The target is the nucleoid-associated protein P700755_003412 from Psychroflexus, and the sequence used here may represent a single domain of it.

Target sequence: MFGDMMGMMNKIKETQAKLEQTKKRLDTVMLAEKSNDDLLKVTITANRELKSIEIDDELLKDKKQLEDYLILTLNKAIQKASDVNDTEVSAVAKEGMPDIPGLTS

The site combines helical residues, including Arg25 and Thr28, with strand residues Val29 to Ala32, Lys41, Thr43, Lys51, Ser52 and Glu54. The binder is a 126-residue nanobody, numbered sequentially along its chain rather than by an antibody convention.

Starting nanobody: EVQLQASGGGLVQAGGSLRLSCAASGRTFSDNYVAWFRQAPGKEREFVTAIDGGGSYTSYTDSVKGRFTISRDNAKNTVYLEMNSLKPEDTAVYYCATKKETVYIDIGEGKDYDYWGQGTQVTVSS

Here is the predicted structure of the unmutated complex.
């Protein structure tokens, strides 16, 4: 039991380091999302940081329309970023699980 | 299919400037990320800078920030790298690479890019 606990603690430490490395790498993972008519494009990182918004001049004609486009497109981008983030982080976390019979199957 | 031609390299004294070009043929790449990577002798290829298809997002490695500027002219299907205040450590073969903006890209990871141009040599003498 004591040797198993020390081995588990080492695995947890390695997993924490890999998680930090993954989170840093996700800062350079870019995702783009567009409105259906391509009048609005947003770019977001997999850490959910918005990097750019491109707005076609046609959307500047109607403030309410632009607001509706922004809400829709930004929420889609945030969801896409969250999905990628969750996938990448979960994969690393699963690698760090202890080898317990039946648990990882 | 996209073919990329990198050009504009040469020999320059430290503190000098160069402008590199990456021209695409075969297809337009206005909806593609374009990146510059460089490889110095005996070193691994490293990320330098990238620009998205619309030109709204740019990224630079820390060692070139404030000195290098990436831009694109989609009418000419060309991406430019303005390199100012050049240092001997900027000496390398510079490669451009591209990937279509579809799902996502790790812009700093060379393996994520689909098409690569042949390099252009930049040599900065002290």
């Amino acid at each position: 039991m004591f040797g198993d606990m020390m081995g588990m603690m080492n695995k947890i430490k390695e997993t924490q380091a890999k998680l930090e490395q993954t989170k840093k790498r996700l800062d350079t993972v870019m995702l783009a999302e567009k409105s259906n008519d391509d009048l609005l494009k947003v770019t977001i990182t997999a850490n959910r940081e918005l990097k750019s918004i491109e707005i076609d001049d046609e959307l500047l004609k109607d403030k309410k329309q632009l607001e509706d486009y922004l809400i829709l497109t930004l929420n889609k981008a945030i969801q896409k970023a969250s999905d990628v983030n969750d996938t990448e982080v979960s994969a690393v976390a699963k690698e760090g699980m202890p080898d317990i019979p039946g648990l990882t199957s | 299919e996209v073919q990329l031609q990198a050009s504009g390299g040469g020999l320059v004294q430290a503190g000098g400037s160069l402008r590199l070009s990456c021209a695409a043929s075969g297809r337009t790449f206005s909806d593609n990320y374009v990146a510059w990577f460089r490889q110095a002798p005996g070193k691994e290829r490293e990320f330098v800078t990238a620009i998205d298809g619309g030109g709204s997002y740019t990224s630079y490695t820390d060692s070139v920030k404030g000195r290098f500027t990436i831009s694109r002219d989609n009418a000419k299907n060309t991406v430019y790298l303005e390199m100012n205040s050049l240092k001997p450590e900027d000496t390398a073969v510079y490669y451009c690479a591209t990937k279509k903006e579809t799902v996502y890209i790790d812009i700093g990871e060379g393996k994520d890019y689909d098409y690569w141009g042949q390099g252009t040599q930049v040599t900065v003498s002290s």

All structures and binding effects described here are predictions from computer-built interfaces, not measurements.

In the starting model, the nanobody's CDR3 loop runs along the target, with backbone hydrogen bonds from Ile105 to target Met30 and from Ile107 to target Thr28. Its Tyr104 lies against target Val29 and Leu31, while Glu101 forms a salt bridge with target Lys41. CDR2 adds contacts through Asp52, Ser56 and Tyr57. Each candidate carries one change to the parent sequence, the best design up to that point.

The I105Y candidate, altered in CDR3, underperforms the parent sequence in silico. Ile105 bonds to target Met30 through its backbone, and with tyrosine no reliable binding pose emerges. Tyrosine has the same backbone groups, so the difficulty may lie in its bulk or in the loss of isoleucine's branching, which favors an extended chain.

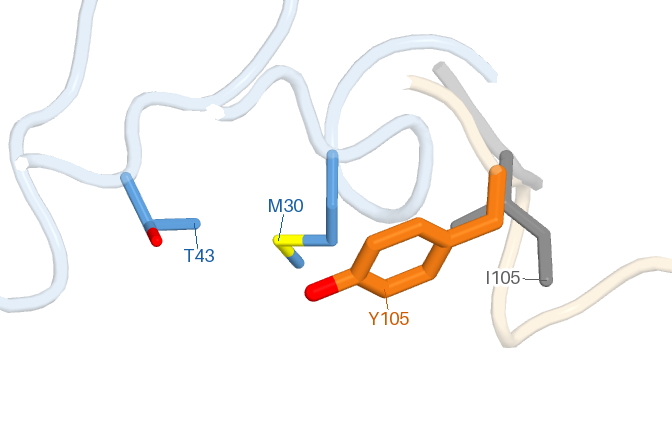
I105Y beside target Met30 and Thr43, with the old side chain in gray, the new one in orange and target residues in blue. Only one of the repeated predictions is pictured each time, with dashes for its possible hydrogen bonds; only those that persist from model to model count as bonds in the text.

D52Y, in CDR2, performs about as well as the parent sequence. Asp52 pairs with target Lys41 but sits near the like charge of target Glu54, whereas tyrosine rests against Glu54. The binder's Asp31 takes up a salt bridge with Lys41, Glu101 loses its own, and Val103 gains a backbone hydrogen bond to target Ala32. These gains and losses appear to cancel.

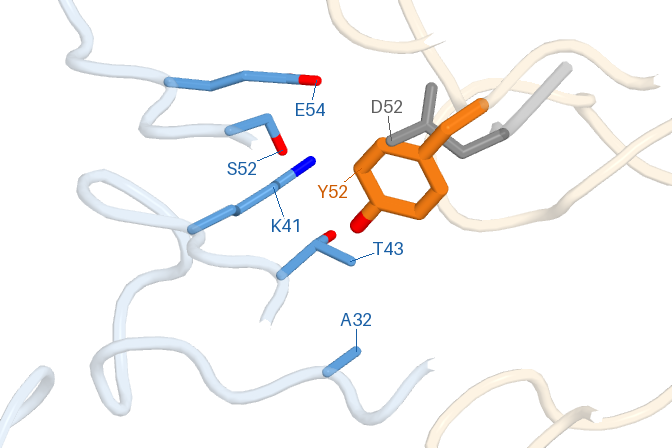
D52Y among target Ala32, Lys41, Thr43, Ser52 and Glu54.

At the next CDR2 position, G53E leaves computed performance essentially level. Glycine has no persistent target contact, and glutamate reaches target Lys41 to form a salt bridge. The binder's Val103 again bonds to target Ala32, but Glu101 gives up Lys41, so the new ion pair seems merely to replace an existing one.

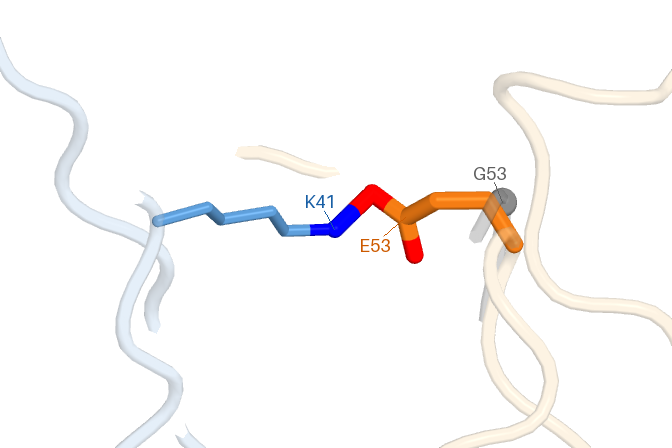
G53E with target Lys41.

With I107G, the candidate underperforms by a wide margin. In CDR3, Ile107 both bonds to the backbone of target Thr28 and lies against Thr28 and Met30. Glycine removes that nonpolar surface and probably loosens the loop, and the model cannot place the nanobody with confidence.

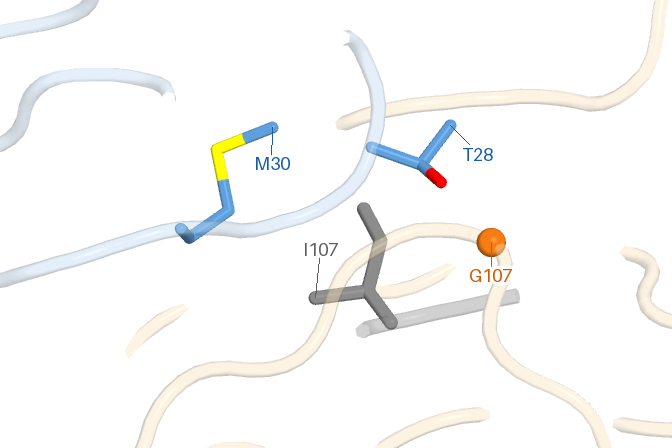
I107G laid onto the earlier design's pose, near target Thr28 and Met30.

Its CDR3 neighbor Asp106 becomes isoleucine in D106I, which also underperforms severely. Aspartate hydrogen-bonds to target Thr28 while touching Val29. Isoleucine might suit the valine, but its side chain cannot form a hydrogen bond, and no dependable pose is found.

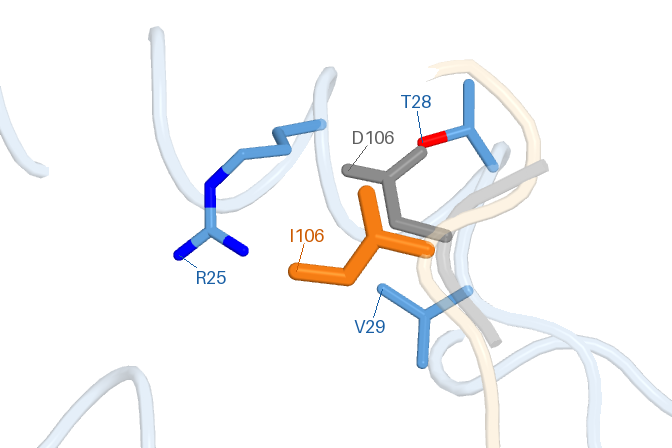
D106I with target Arg25, Thr28 and Val29.

D106L falls far below the parent sequence in silico. Leucine is close to aspartate in shape yet yields no settled complex, suggesting that the polar bond to target Thr28 matters more than filling the space beside Val29.

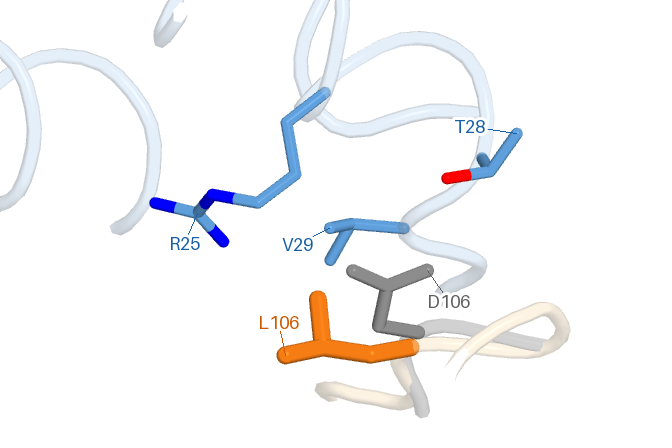
D106L superimposed on the earlier design's pose, with target Arg25, Thr28 and Val29.

Removing the side chain through D106G likewise underperforms heavily. Glycine can reproduce neither aspartate's hydrogen bond nor its packing, and the pose becomes uncertain. Since glycine adds no bulk, crowding alone is unlikely to explain the losses at this position.

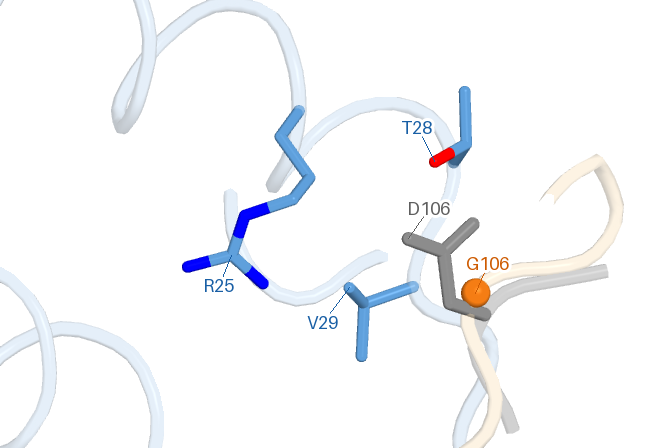
D106G near target Arg25, Thr28 and Val29.

In CDR1, Y33N underperforms the parent sequence sharply. Tyr33 only grazes target Met30 and Thr43, yet asparagine leaves no credible pose. Such light contacts do not explain so large an effect, though the ring may help support the binding loops.

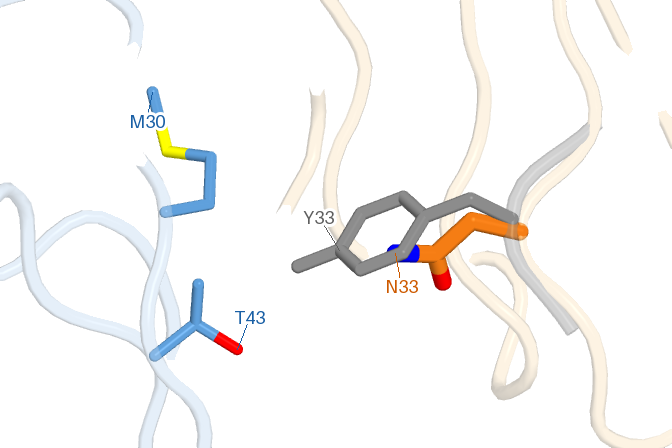
Y33N placed on the earlier design's pose, beside target Met30 and Thr43.

The D106T candidate underperforms in silico, although less than the other replacements of Asp106. Threonine keeps a pose and the contact with target Val29, but the hydrogen bond to Thr28 disappears, as does the packing of binder Ser56 against target Glu54. A small polar side chain seems to be only a partial substitute for the carboxylate.

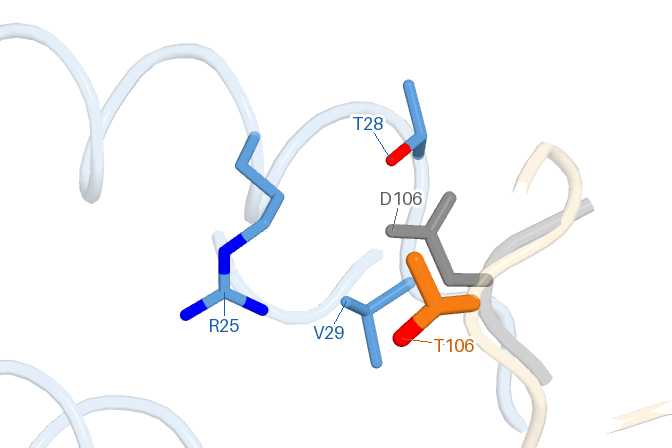
D106T alongside target Arg25, Thr28 and Val29.

G54S outperforms the starting design and becomes the parent sequence. This CDR2 glycine scarcely reaches target Lys41 and Glu54, whereas serine offers a hydroxyl that hydrogen-bonds to Glu54. Binder Val103 also gains its backbone bond to target Ala32. Because that bond appears with D52Y and G53E without a net benefit, the serine's own bond is the likelier source of the improvement.

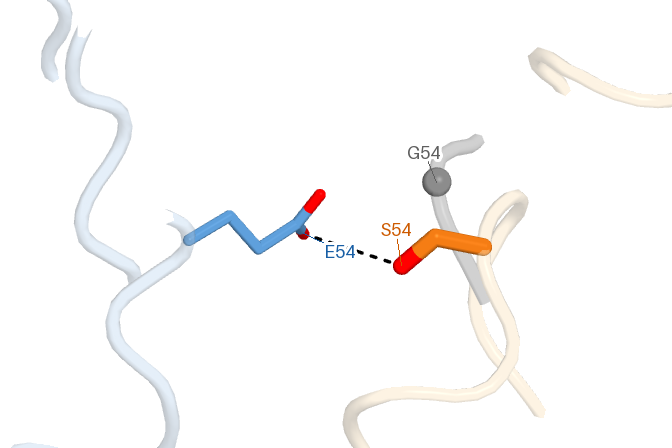
G54S with target Glu54.

Against this new parent sequence, I107W underperforms greatly. Isoleucine's backbone bond to target Thr28 and its fit against Thr28 and Met30 give way to an uncertain pose. Tryptophan offers ample nonpolar surface, but its broad ring is probably the wrong size and shape for this spot.

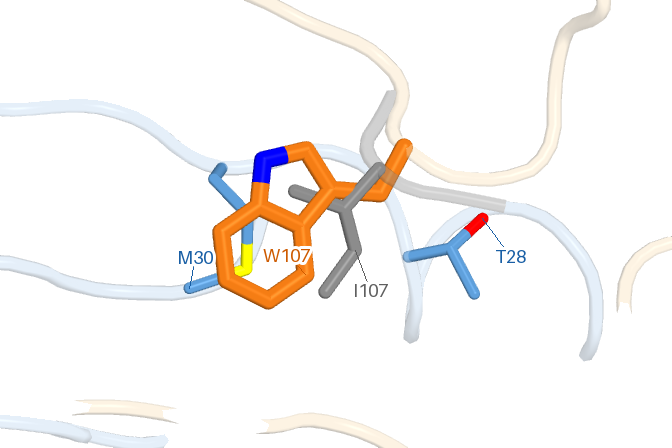
I107W next to target Thr28 and Met30.

A large computed loss also follows I107P, for which no convincing complex forms. Proline lacks an amide hydrogen and restricts the backbone, either of which could upset the pairing with target Thr28. Together with glycine and tryptophan, it suggests that this position needs both a suitable backbone geometry and a side chain of moderate size.

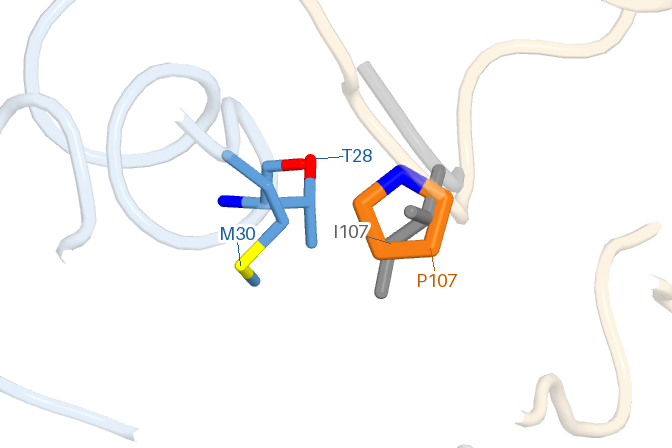
I107P overlaid on the earlier design's pose, with target Thr28 and Met30.

V103T, in CDR3, outperforms the parent sequence and is carried forward with G54S. Both valine and threonine make the backbone hydrogen bond to target Ala32, so the contacts do not account for the gain. Threonine keeps the branched shape while exchanging a methyl for a hydroxyl, which may better suit a partly exposed position.

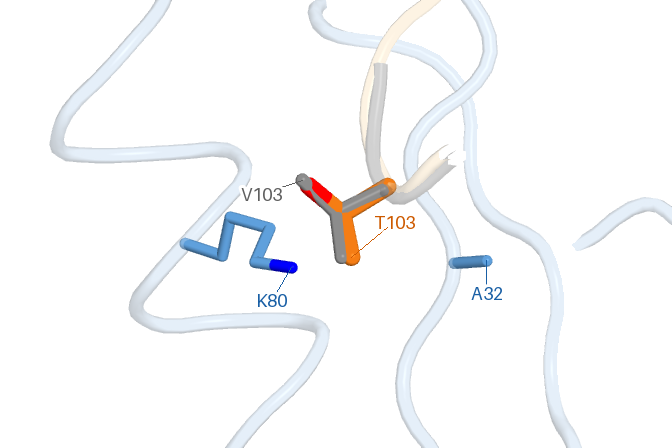
V103T with target Ala32 and Lys80.

Applied to this updated parent sequence, D106L again underperforms drastically. Here Asp106 forms a salt bridge with target Arg25, besides hydrogen-bonding to Thr28 and touching Thr28 and Val29. Leucine can supply neither polar interaction, and the nanobody once more lacks a trustworthy pose.

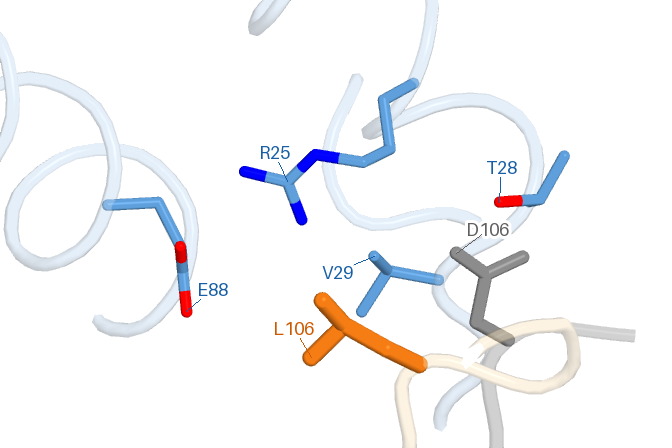
D106L among target Arg25, Thr28, Val29 and Glu88.

The CDR2 change D52N outperforms in silico and joins the parent sequence. By this stage Asp52 no longer pairs with target Lys41, but it remains near the negative charge of target Glu54. Asparagine only brushes target Ser52 and Glu54, while binder Ser56 recovers a hydrogen bond to Glu54. Relief of repulsion is a plausible cause. Tyrosine also removes the charge without a net gain, but it is bulkier and replaces an aspartate that still has its salt bridge.

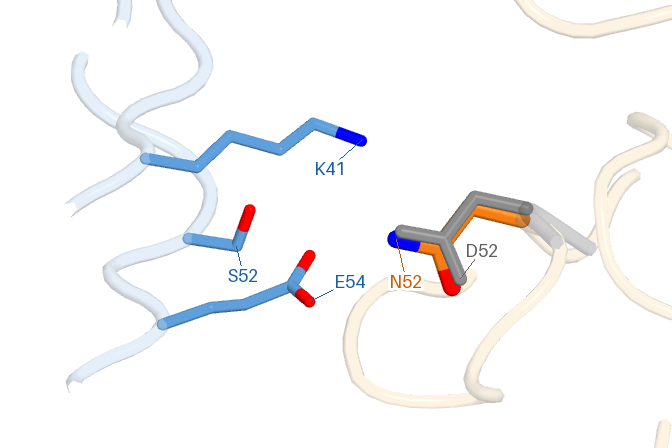
D52N near target Lys41, Ser52 and Glu54.

Y57A, also in CDR2, outperforms the parent sequence and is retained. Tyrosine lies against target Met30 and Lys51, whereas alanine contacts target Thr43. Three other binder residues gain contacts: Tyr33 packs against target Met30, framework Phe47 meets target Thr28, and Ser56 hydrogen-bonds to target Ser52. Removing the ring apparently lets the surrounding surface settle closer.

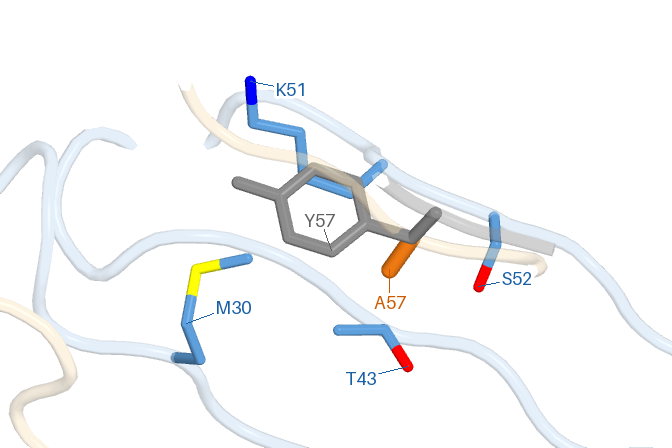
Y57A with target Met30, Thr43, Lys51 and Ser52.

The charge reversal E109R makes no appreciable difference in silico, and the parent sequence stands. Neither glutamate nor arginine holds a lasting target contact from this CDR3 position, which is consistent with its indifference to charge.

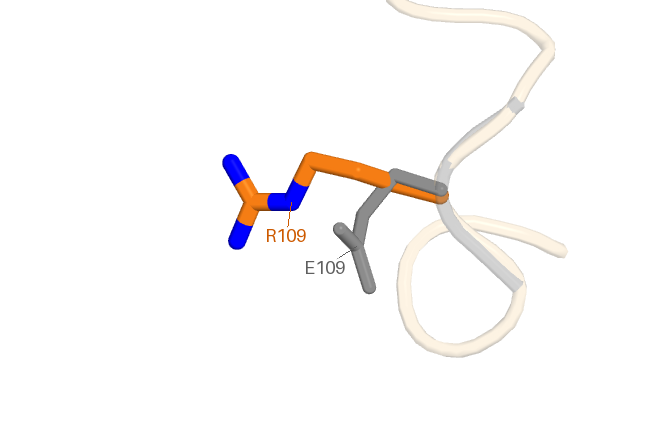
E109R, with no target residue close enough to be drawn.

The best design overall combines G54S, V103T, D52N and Y57A. It outperforms the starting nanobody in silico by a wide margin, and its interface is predicted with confidence.

Final nanobody: EVQLQASGGGLVQAGGSLRLSCAASGRTFSDNYVAWFRQAPGKEREFVTAINGSGSATSYTDSVKGRFTISRDNAKNTVYLEMNSLKPEDTAVYYCATKKETTYIDIGEGKDYDYWGQGTQVTVSS

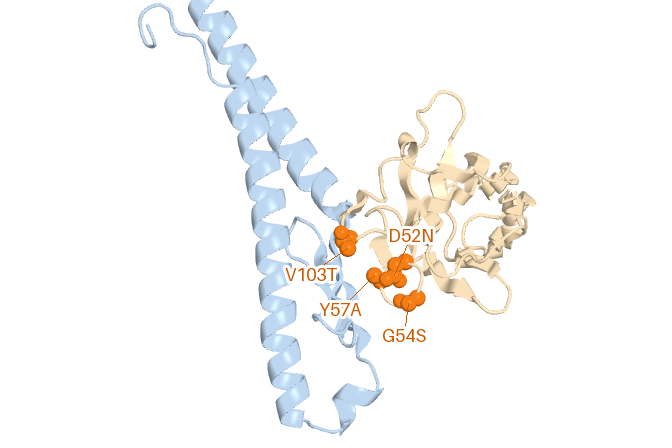
The whole final complex, with the target in pale blue, the binder in pale orange and the side chains that differ from the start as orange spheres.

The predictions favor a binder whose CDR3 pairs with the target backbone, with Thr103, Ile105 and Ile107 bonding to target Ala32, Met30 and Thr28, respectively. The Thr103 backbone also reaches target Lys80, and Tyr104 covers target Val29, Leu31 and Val84. Isoleucine is preferred to every alternative tried at binder positions 105 and 107. Position 106 favors aspartate, which engages target Arg25 and Thr28 together. Beside this loop, the binder's aromatic Tyr33 and Phe47 rest against target Met30 and Thr28, and Glu101 provides the acidic partner for target Lys41.

In CDR2, the models favor small, uncharged side chains: asparagine at 52, serines at 54 and 56 to bond with target Glu54, and alanine at 57, next to the Thr58 backbone bond to target Lys51. They argue against an unpaired negative charge near target Glu54, large rings at binder positions 57, 105 and 107, glycine or proline at 107, and the loss of Asp106 or Tyr33. Another acid directed at target Lys41 brings no predicted benefit.